Minibinder variants against a Knr4/Smi1-like domain-containing protein

The target is a Knr4/Smi1-like domain-containing protein.

Target sequence: MLSTKVIEHCRMNGWWHEDVPAEYEEALRKLGMDLNSDFAQFYLHAEDGPTFYSRHQELYQICWVIENTVYLEDMNVAQLTLGLPEAYIPLDSFEGEGGFFYNRQTGEVVLVELGESIERFLNGESKPQWADFNAFLEWYFELAEVTTL

Starting binder: LTRRERNLIAFMEGVQEFVGAYYGRLAEEAYGSFLDFFRTGEMSPRWREQLEKILAAAKILRARAKAAGDENRARQLRKVIKMSEYLLLKYQ

Structure prediction before any mutation:
């Protein structure tokens, strides 16, 4: 179930949409995603144009990007170039020194950075930073802890 | 409005605000062509030419914004770039 903190954050910003485009469902099927997953529920409903922005980092609206760019080709290139297993799909354009990747098999998210960090990850010397998509989104939108007082 | 229609409107608002600040005549003339495209779904040669100019301008302006550390402007121009590329690709 998608995080209620994430849903409310999207509603407060005007990014939450009740309509689900058939094209976006098709985009997620192209990725092999369960439409009931937290990943799918976010991308079917949340949109602020082609991308979101938080923590000085871009995040794709992945359904829009799949349908309206060469994302599937770029995904294959990124996997080959970075040496990542095919389960890892990009969540951004990899601008700068790193990018976020989602593992379609485990549901985990990792920040992949050029240099020693990616080498350690590929050698199994580091772990994904977020165990599931809700944890990633709550971190990304700065919702992991509510500021009181 | 549909999700696609909302996205197209947001695109042209971004063009007016972030491209129009430096390319006012281009943005103003493009708005008329956009309204025709929005209503008809037809890519005219003029609208295509204007999109190509908007894309080129947005790339220049984004590079300037990044160099100046203007993160908000850079991200908004990136949205303009992505939408321009989409329209030029889809409506050949």
């Amino acid at each position: 179930m998608l995080s209620t903190k994430v849903i409310e954050h999207c509603r407060m910003n005007g990014w939450w949409h009740e309509d689900v485009p058939a094209e976006y469902e098709e985009a997620l099927r192209k990725l092999g995603m369960d439409l009931n997953s937290d990943f799918a529920q976010f991308y079917l409903h949340a949109e602020d144009g082609p991308t979101f922005y938080s923590r000085h980092q871009e995040l794709y609206q992945i359904c829009w990007v799949i349908e309206n760019t060469v994302y599937l080709e770029d995904m294959n290139v990124a996997q080959l170039t970075l040496g990542l297993p095919e389960a890892y799909i990009p969540l951004d354009s990899f601008e700068g020194e790193g990018g976020f990747f989602y593992n379609r098999q485990t549901g985990e998210v990792v920040l992949v950075e050029l240099g020693e960090s990616i080498e350690r990850f590929l050698n199994g010397e580091s772990k994904p930073q977020w165990a599931d998509f809700n944890a990633f989104l709550e971190w990304y939108f700065e919702l992991a802890e509510v500021t009181t007082l | 409005l549909t999700r696609r229609e909302r996205n197209l409107i947001a695109f042209m608002e971004g063009v007016q605000e972030f491209v129009g600040a430096y390319y006012g005549r281009l943005a103003e003339e493009a708005y008329g062509s956009f309204l025709d495209f929005f209503r008809t779904g037809e890519m005219s040669p003029r609208w295509r030419e204007q999109l190509e100019k908007i894309l080129a301008a947005a790339k220049i302006l984004r590079a300037r914004a990044k160099a100046a550390g203007d993160e908000n402007r850079a991200r908004q121009l990136r949205k303009v770039i992505k939408m321009s590329e989409y329209l030029l690709l889809k409506y050949q």

All structures and binding effects described here come from computation, not from measurement.

1. What does R62→H, in the binder's helix 3, do to the starting design? Predicted affinity is about the same. R62 forms a salt bridge with target E95, whereas histidine makes no lasting contact, so this bridge seems to add little. The starting design remains the incumbent, the best design so far.

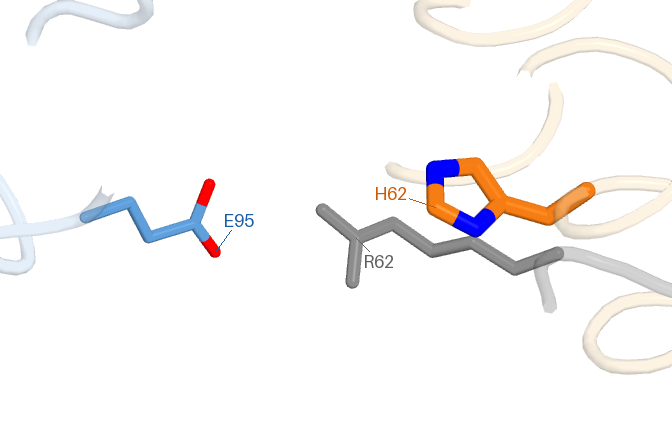
R62→H is shown beside target E95, with the old side chain gray, the new one orange and target residues blue. Each close-up shows one of several predicted models, with close polar atoms joined by dashes; the text follows the consensus of the predictions, so the two can differ.

2. How does Y86→F, in helix 4, compare? The candidate draws level in the prediction and is not kept. Both rings rest against target W64 and N68, which suggests that the tyrosine hydroxyl is dispensable.

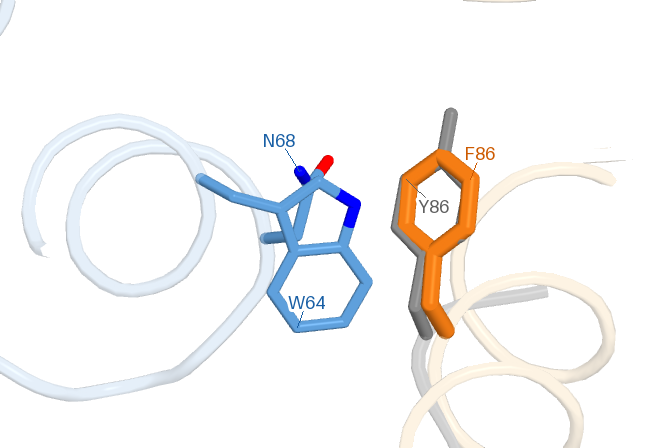
Y86→F is shown with target W64 and N68.

3. What follows from R6→Y in helix 1? Predicted affinity is lower. The salt bridge to target D19 gives way to a glancing contact with target H17, and binder M83 loses touch with target P50. A neutral ring cannot replace the charge pairing, which probably accounts for the drop.

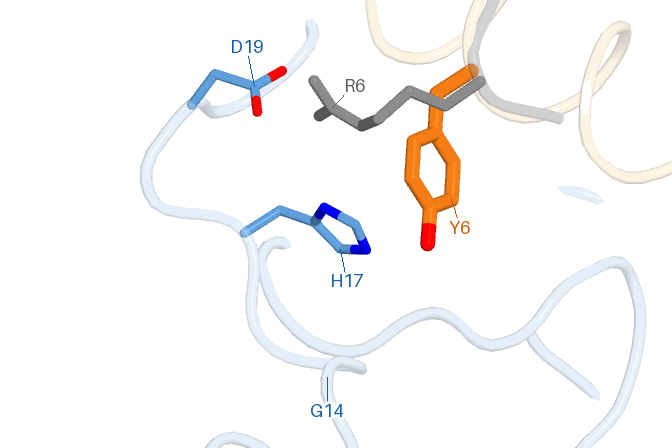
R6→Y appears with target G14, H17 and D19.

4. Where does N7→K, also in helix 1, leave the binder? It comes out far behind in the prediction. N7 hydrogen-bonds to target E47, and a lysine might seem a natural partner for that acid. However, the candidate cannot be placed reliably on the target, so there are no new contacts to explain the loss.

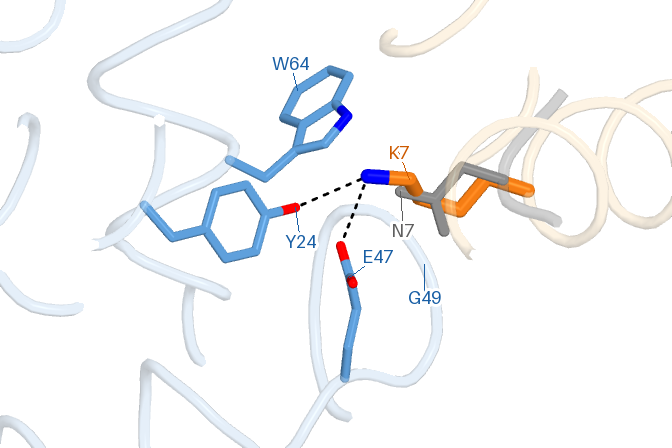
N7→K is drawn with target Y24, E47, G49 and W64.

5. Does Y86→N in helix 4 alter predicted affinity? Hardly at all, and the incumbent stays. Asparagine still lies against target W64 and N68, and both it and binder K90 gain hydrogen bonds to N68. The position apparently needs no aromatic ring, though the new bonds bring no net benefit.

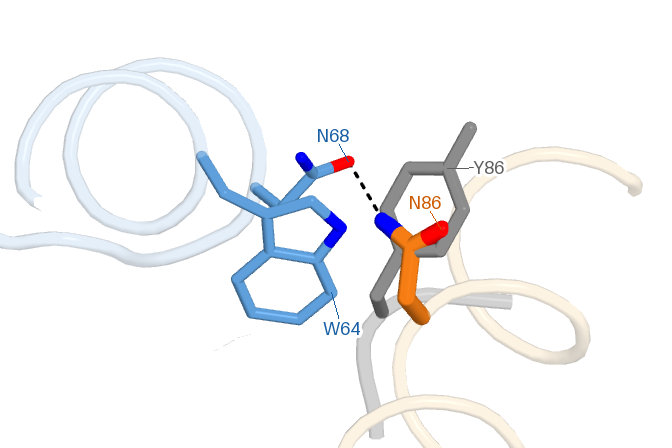
Y86→N is shown beside target W64 and N68.

6. What is the effect of K82→M in helix 4? Predicted affinity is much higher, and this candidate becomes the incumbent. Methionine touches target P50, T51 and W64 just as lysine does, while binder R78 stops packing against target E58. The likely cause of the gain is chemical: methionine covers a largely nonpolar patch without the cost of drawing a charge out of water.

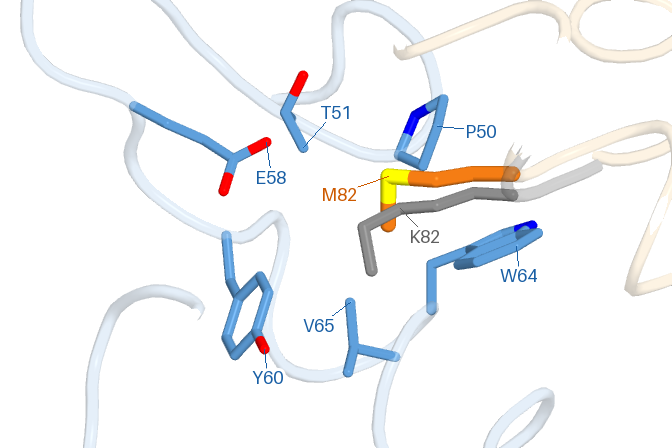
K82→M appears among target P50, T51, E58, Y60, W64 and V65.

7. How does M82→L fare against this incumbent? The two are about even in the prediction, so methionine stays. Leucine gives up the contact with target T51 but keeps P50 and W64, suggesting that another hydrophobic side chain of similar size can do the job.

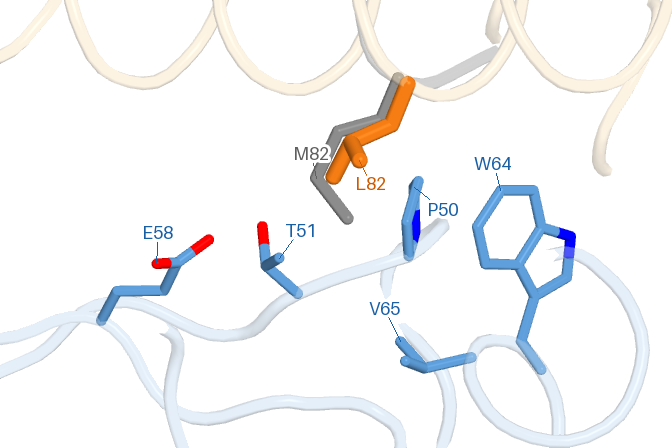
M82→L is drawn with target P50, T51, E58, W64 and V65.

8. What happens with R6→S in helix 1? The candidate comes out behind in the prediction. In the incumbent, R6 hydrogen-bonds to target H17 and pairs with target D19, while the short serine holds on to neither. Tyrosine and serine both forfeit the salt bridge, which points to a need for arginine's charge and reach.

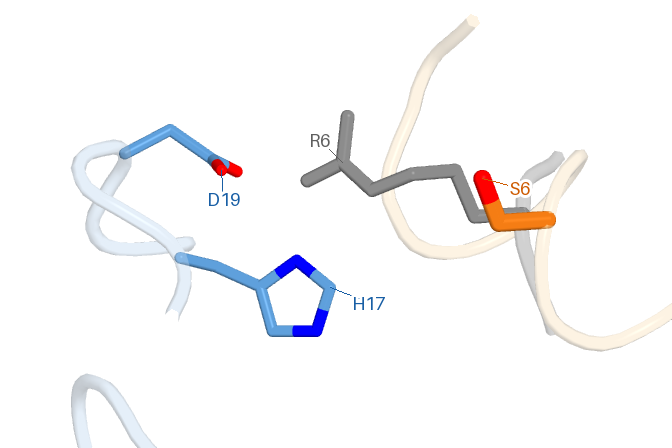
R6→S is shown with target H17 and D19.

9. Does K53→R in helix 3 make a difference? Predicted affinity is essentially unchanged, and the mutation is dropped. Neither side chain is in steady contact with the target, and the positive charge is preserved.

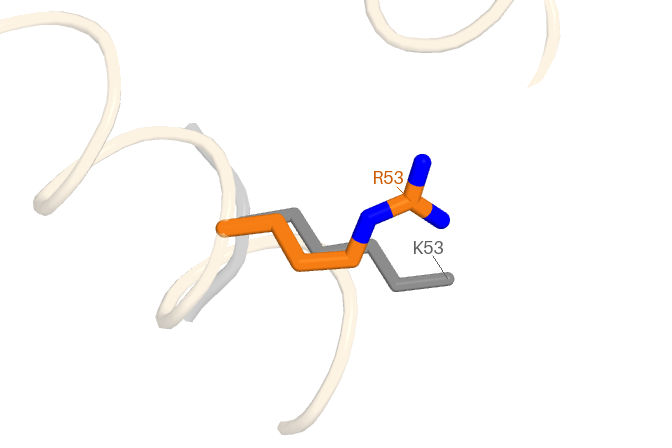
K53→R is shown with no target residue near enough to draw.

10. How does the binder respond to K79→N in helix 4? Its predicted affinity is lower. K79 forms a salt bridge with target D48, hydrogen-bonds to that residue's backbone and leans on target P50. Asparagine keeps P50 and bonds to target T51 but lets go of D48. Binder R75 takes over the bonds to D48, and binder R62 gains a bridge to target E58, yet these shifts seem not to make up for the lysine.

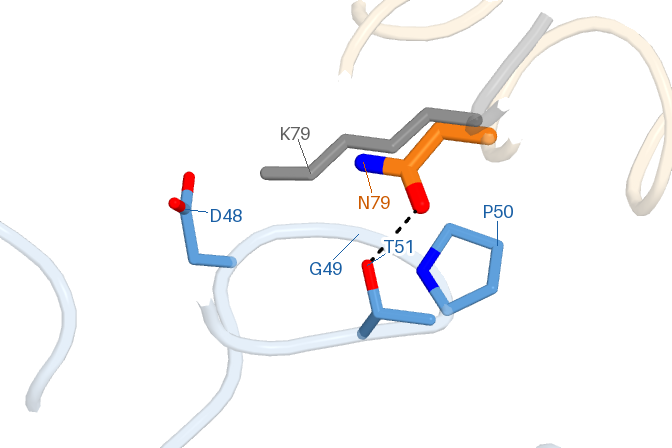
K79→N appears with target D48, G49, P50 and T51.

11. What does M82→Q in helix 4 bring? In the prediction, it falls far behind the incumbent. Of methionine's contacts with target P50, T51 and W64, glutamine retains only P50, although binder R78 and K79 gain packing against target E58 and D48, respectively. Glutamine is close to methionine in size, so its polarity is the probable problem, as with lysine.

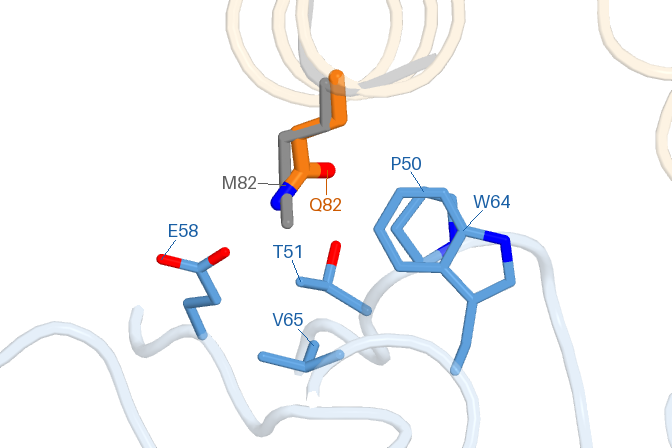
M82→Q is shown among target P50, T51, E58, W64 and V65.

12. Where does R75→H, in helix 4, place? It comes out ahead in the prediction and joins M82 in the incumbent. Arginine lies against target Y53, while histidine touches both Y53 and T51. The compact ring may fit this stretch of target strand better than a long, flexible side chain does.

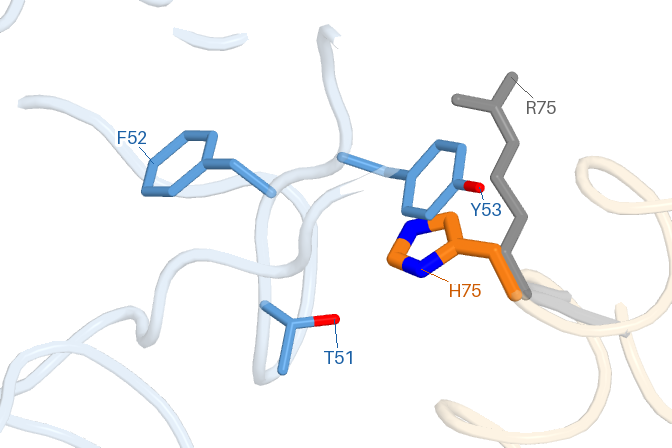
R75→H is drawn with target T51, F52 and Y53.

13. What comes of Y86→A in helix 4? Predicted affinity is higher, and the mutation is carried forward. Alanine keeps the contacts with target W64 and N68, while binder K90 gains a hydrogen bond to N68 and binder M83 loses target P50. The K90 bond also appears with asparagine at 86, without benefit, so the contacts do not fully explain the result. A very small side chain may let the helix settle more comfortably.

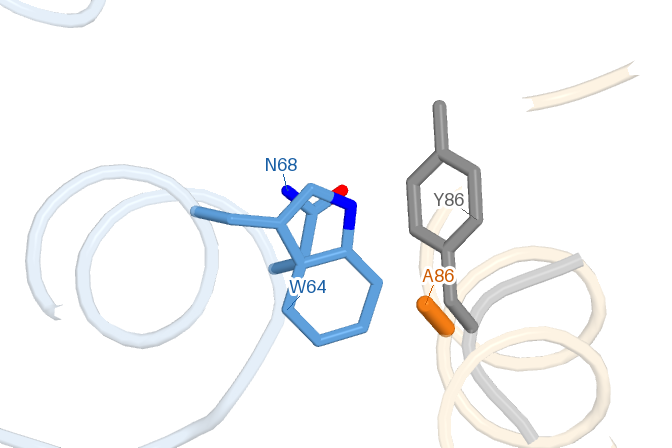
Y86→A appears beside target W64 and N68.

14. How does K90→R in helix 4 compare? It roughly ties in the prediction, and lysine stays. The hydrogen bond to target N68 dwindles to a faint touch, another sign that this bond contributes little.

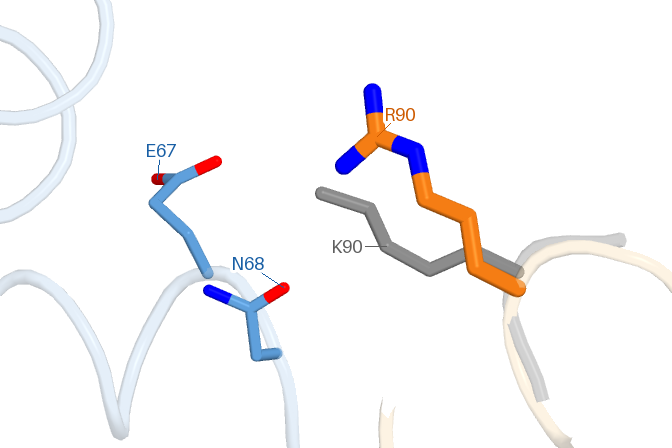
K90→R is shown with target E67 and N68.

15. What does N7→R do in helix 1? Predicted affinity barely moves, so the incumbent stands. In place of asparagine's hydrogen bond to target E47, arginine forms salt bridges with target E23 and E47, hydrogen-bonds to Y24 and lies against Y24, E47 and W64. Meanwhile, binder R3 trades its salt bridge with target D19 for simple packing, which may offset the gains. Since arginine is tolerated, positive charge alone cannot explain the result with lysine here.

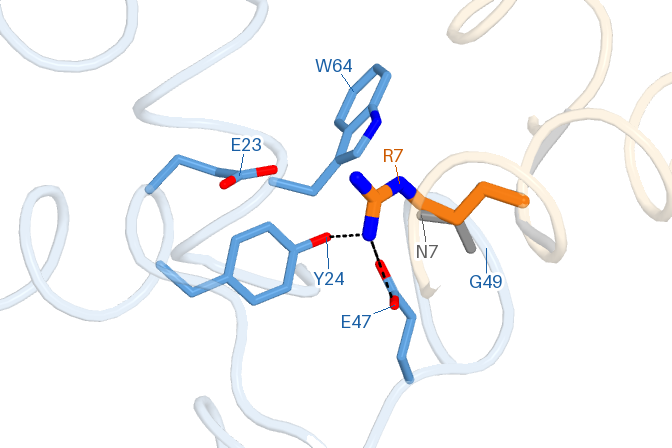
N7→R is drawn with target E23, Y24, E47, G49 and W64.

16. What is the result of L1→M, in the loop at the binder's N-terminus? The candidate is on a par with the incumbent in the prediction and is not kept. Neither residue makes a lasting contact with the target.

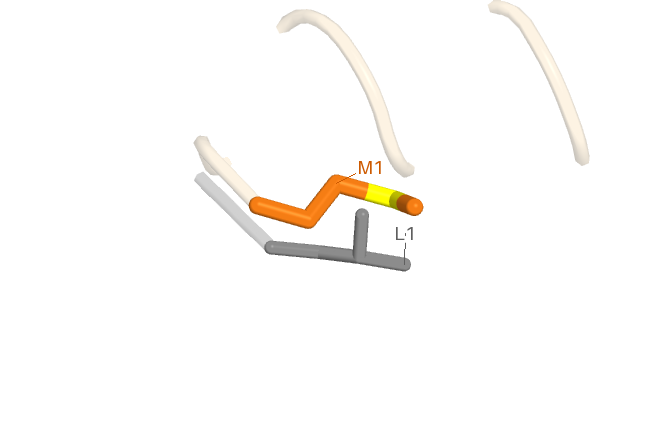
L1→M is shown with no target residue close enough to include.

The best design overall carries R75→H/K82→M/Y86→A. It comes out far ahead of the start in the prediction, and its interface is modelled with confidence.

Final binder: LTRRERNLIAFMEGVQEFVGAYYGRLAEEAYGSFLDFFRTGEMSPRWREQLEKILAAAKILRARAKAAGDENRAHQLRKVIMMSEALLLKYQ

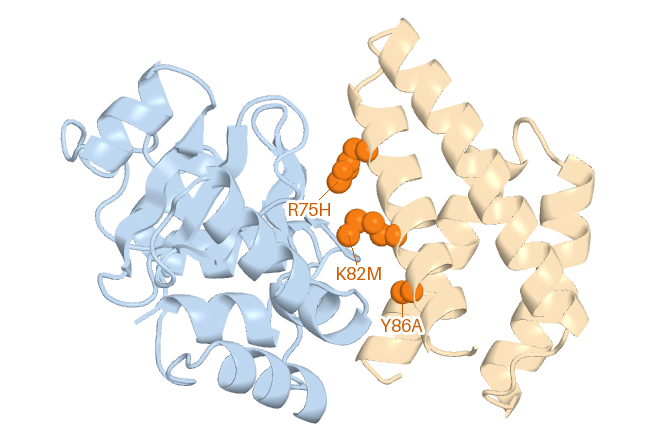
The whole final complex is shown with the target pale blue, the binder pale orange and the side chains that differ from the start as orange spheres.

Against this target, the predictions favor a binder whose helix 4 covers the patch around target P50 and W64 with nonpolar side chains. Binder position 82 matters most in that helix. Methionine, which touches target P50, T51, Y60 and W64 in the final design, suits it, and leucine does about as well. Histidine is preferred to arginine at 75, against target T51 and Y53, and alanine to tyrosine at 86, against target W64 and N68.

Around that patch, the predictions favor long, positive side chains facing the target's acids, particularly binder R6 with target D19 and binder K79 with target D48. Binder R3 bridges to target D19 and E47, and binder R78 to target E58, though neither is tested by mutation. Binder position 7, facing target E47, accepts asparagine or arginine, and the mutations tried at 1, 53, 62 and 90 make little difference. The choices to avoid are lysine or glutamine at 82 and lysine at 7, which carry large predicted penalties, followed by uncharged replacements for R6 or K79.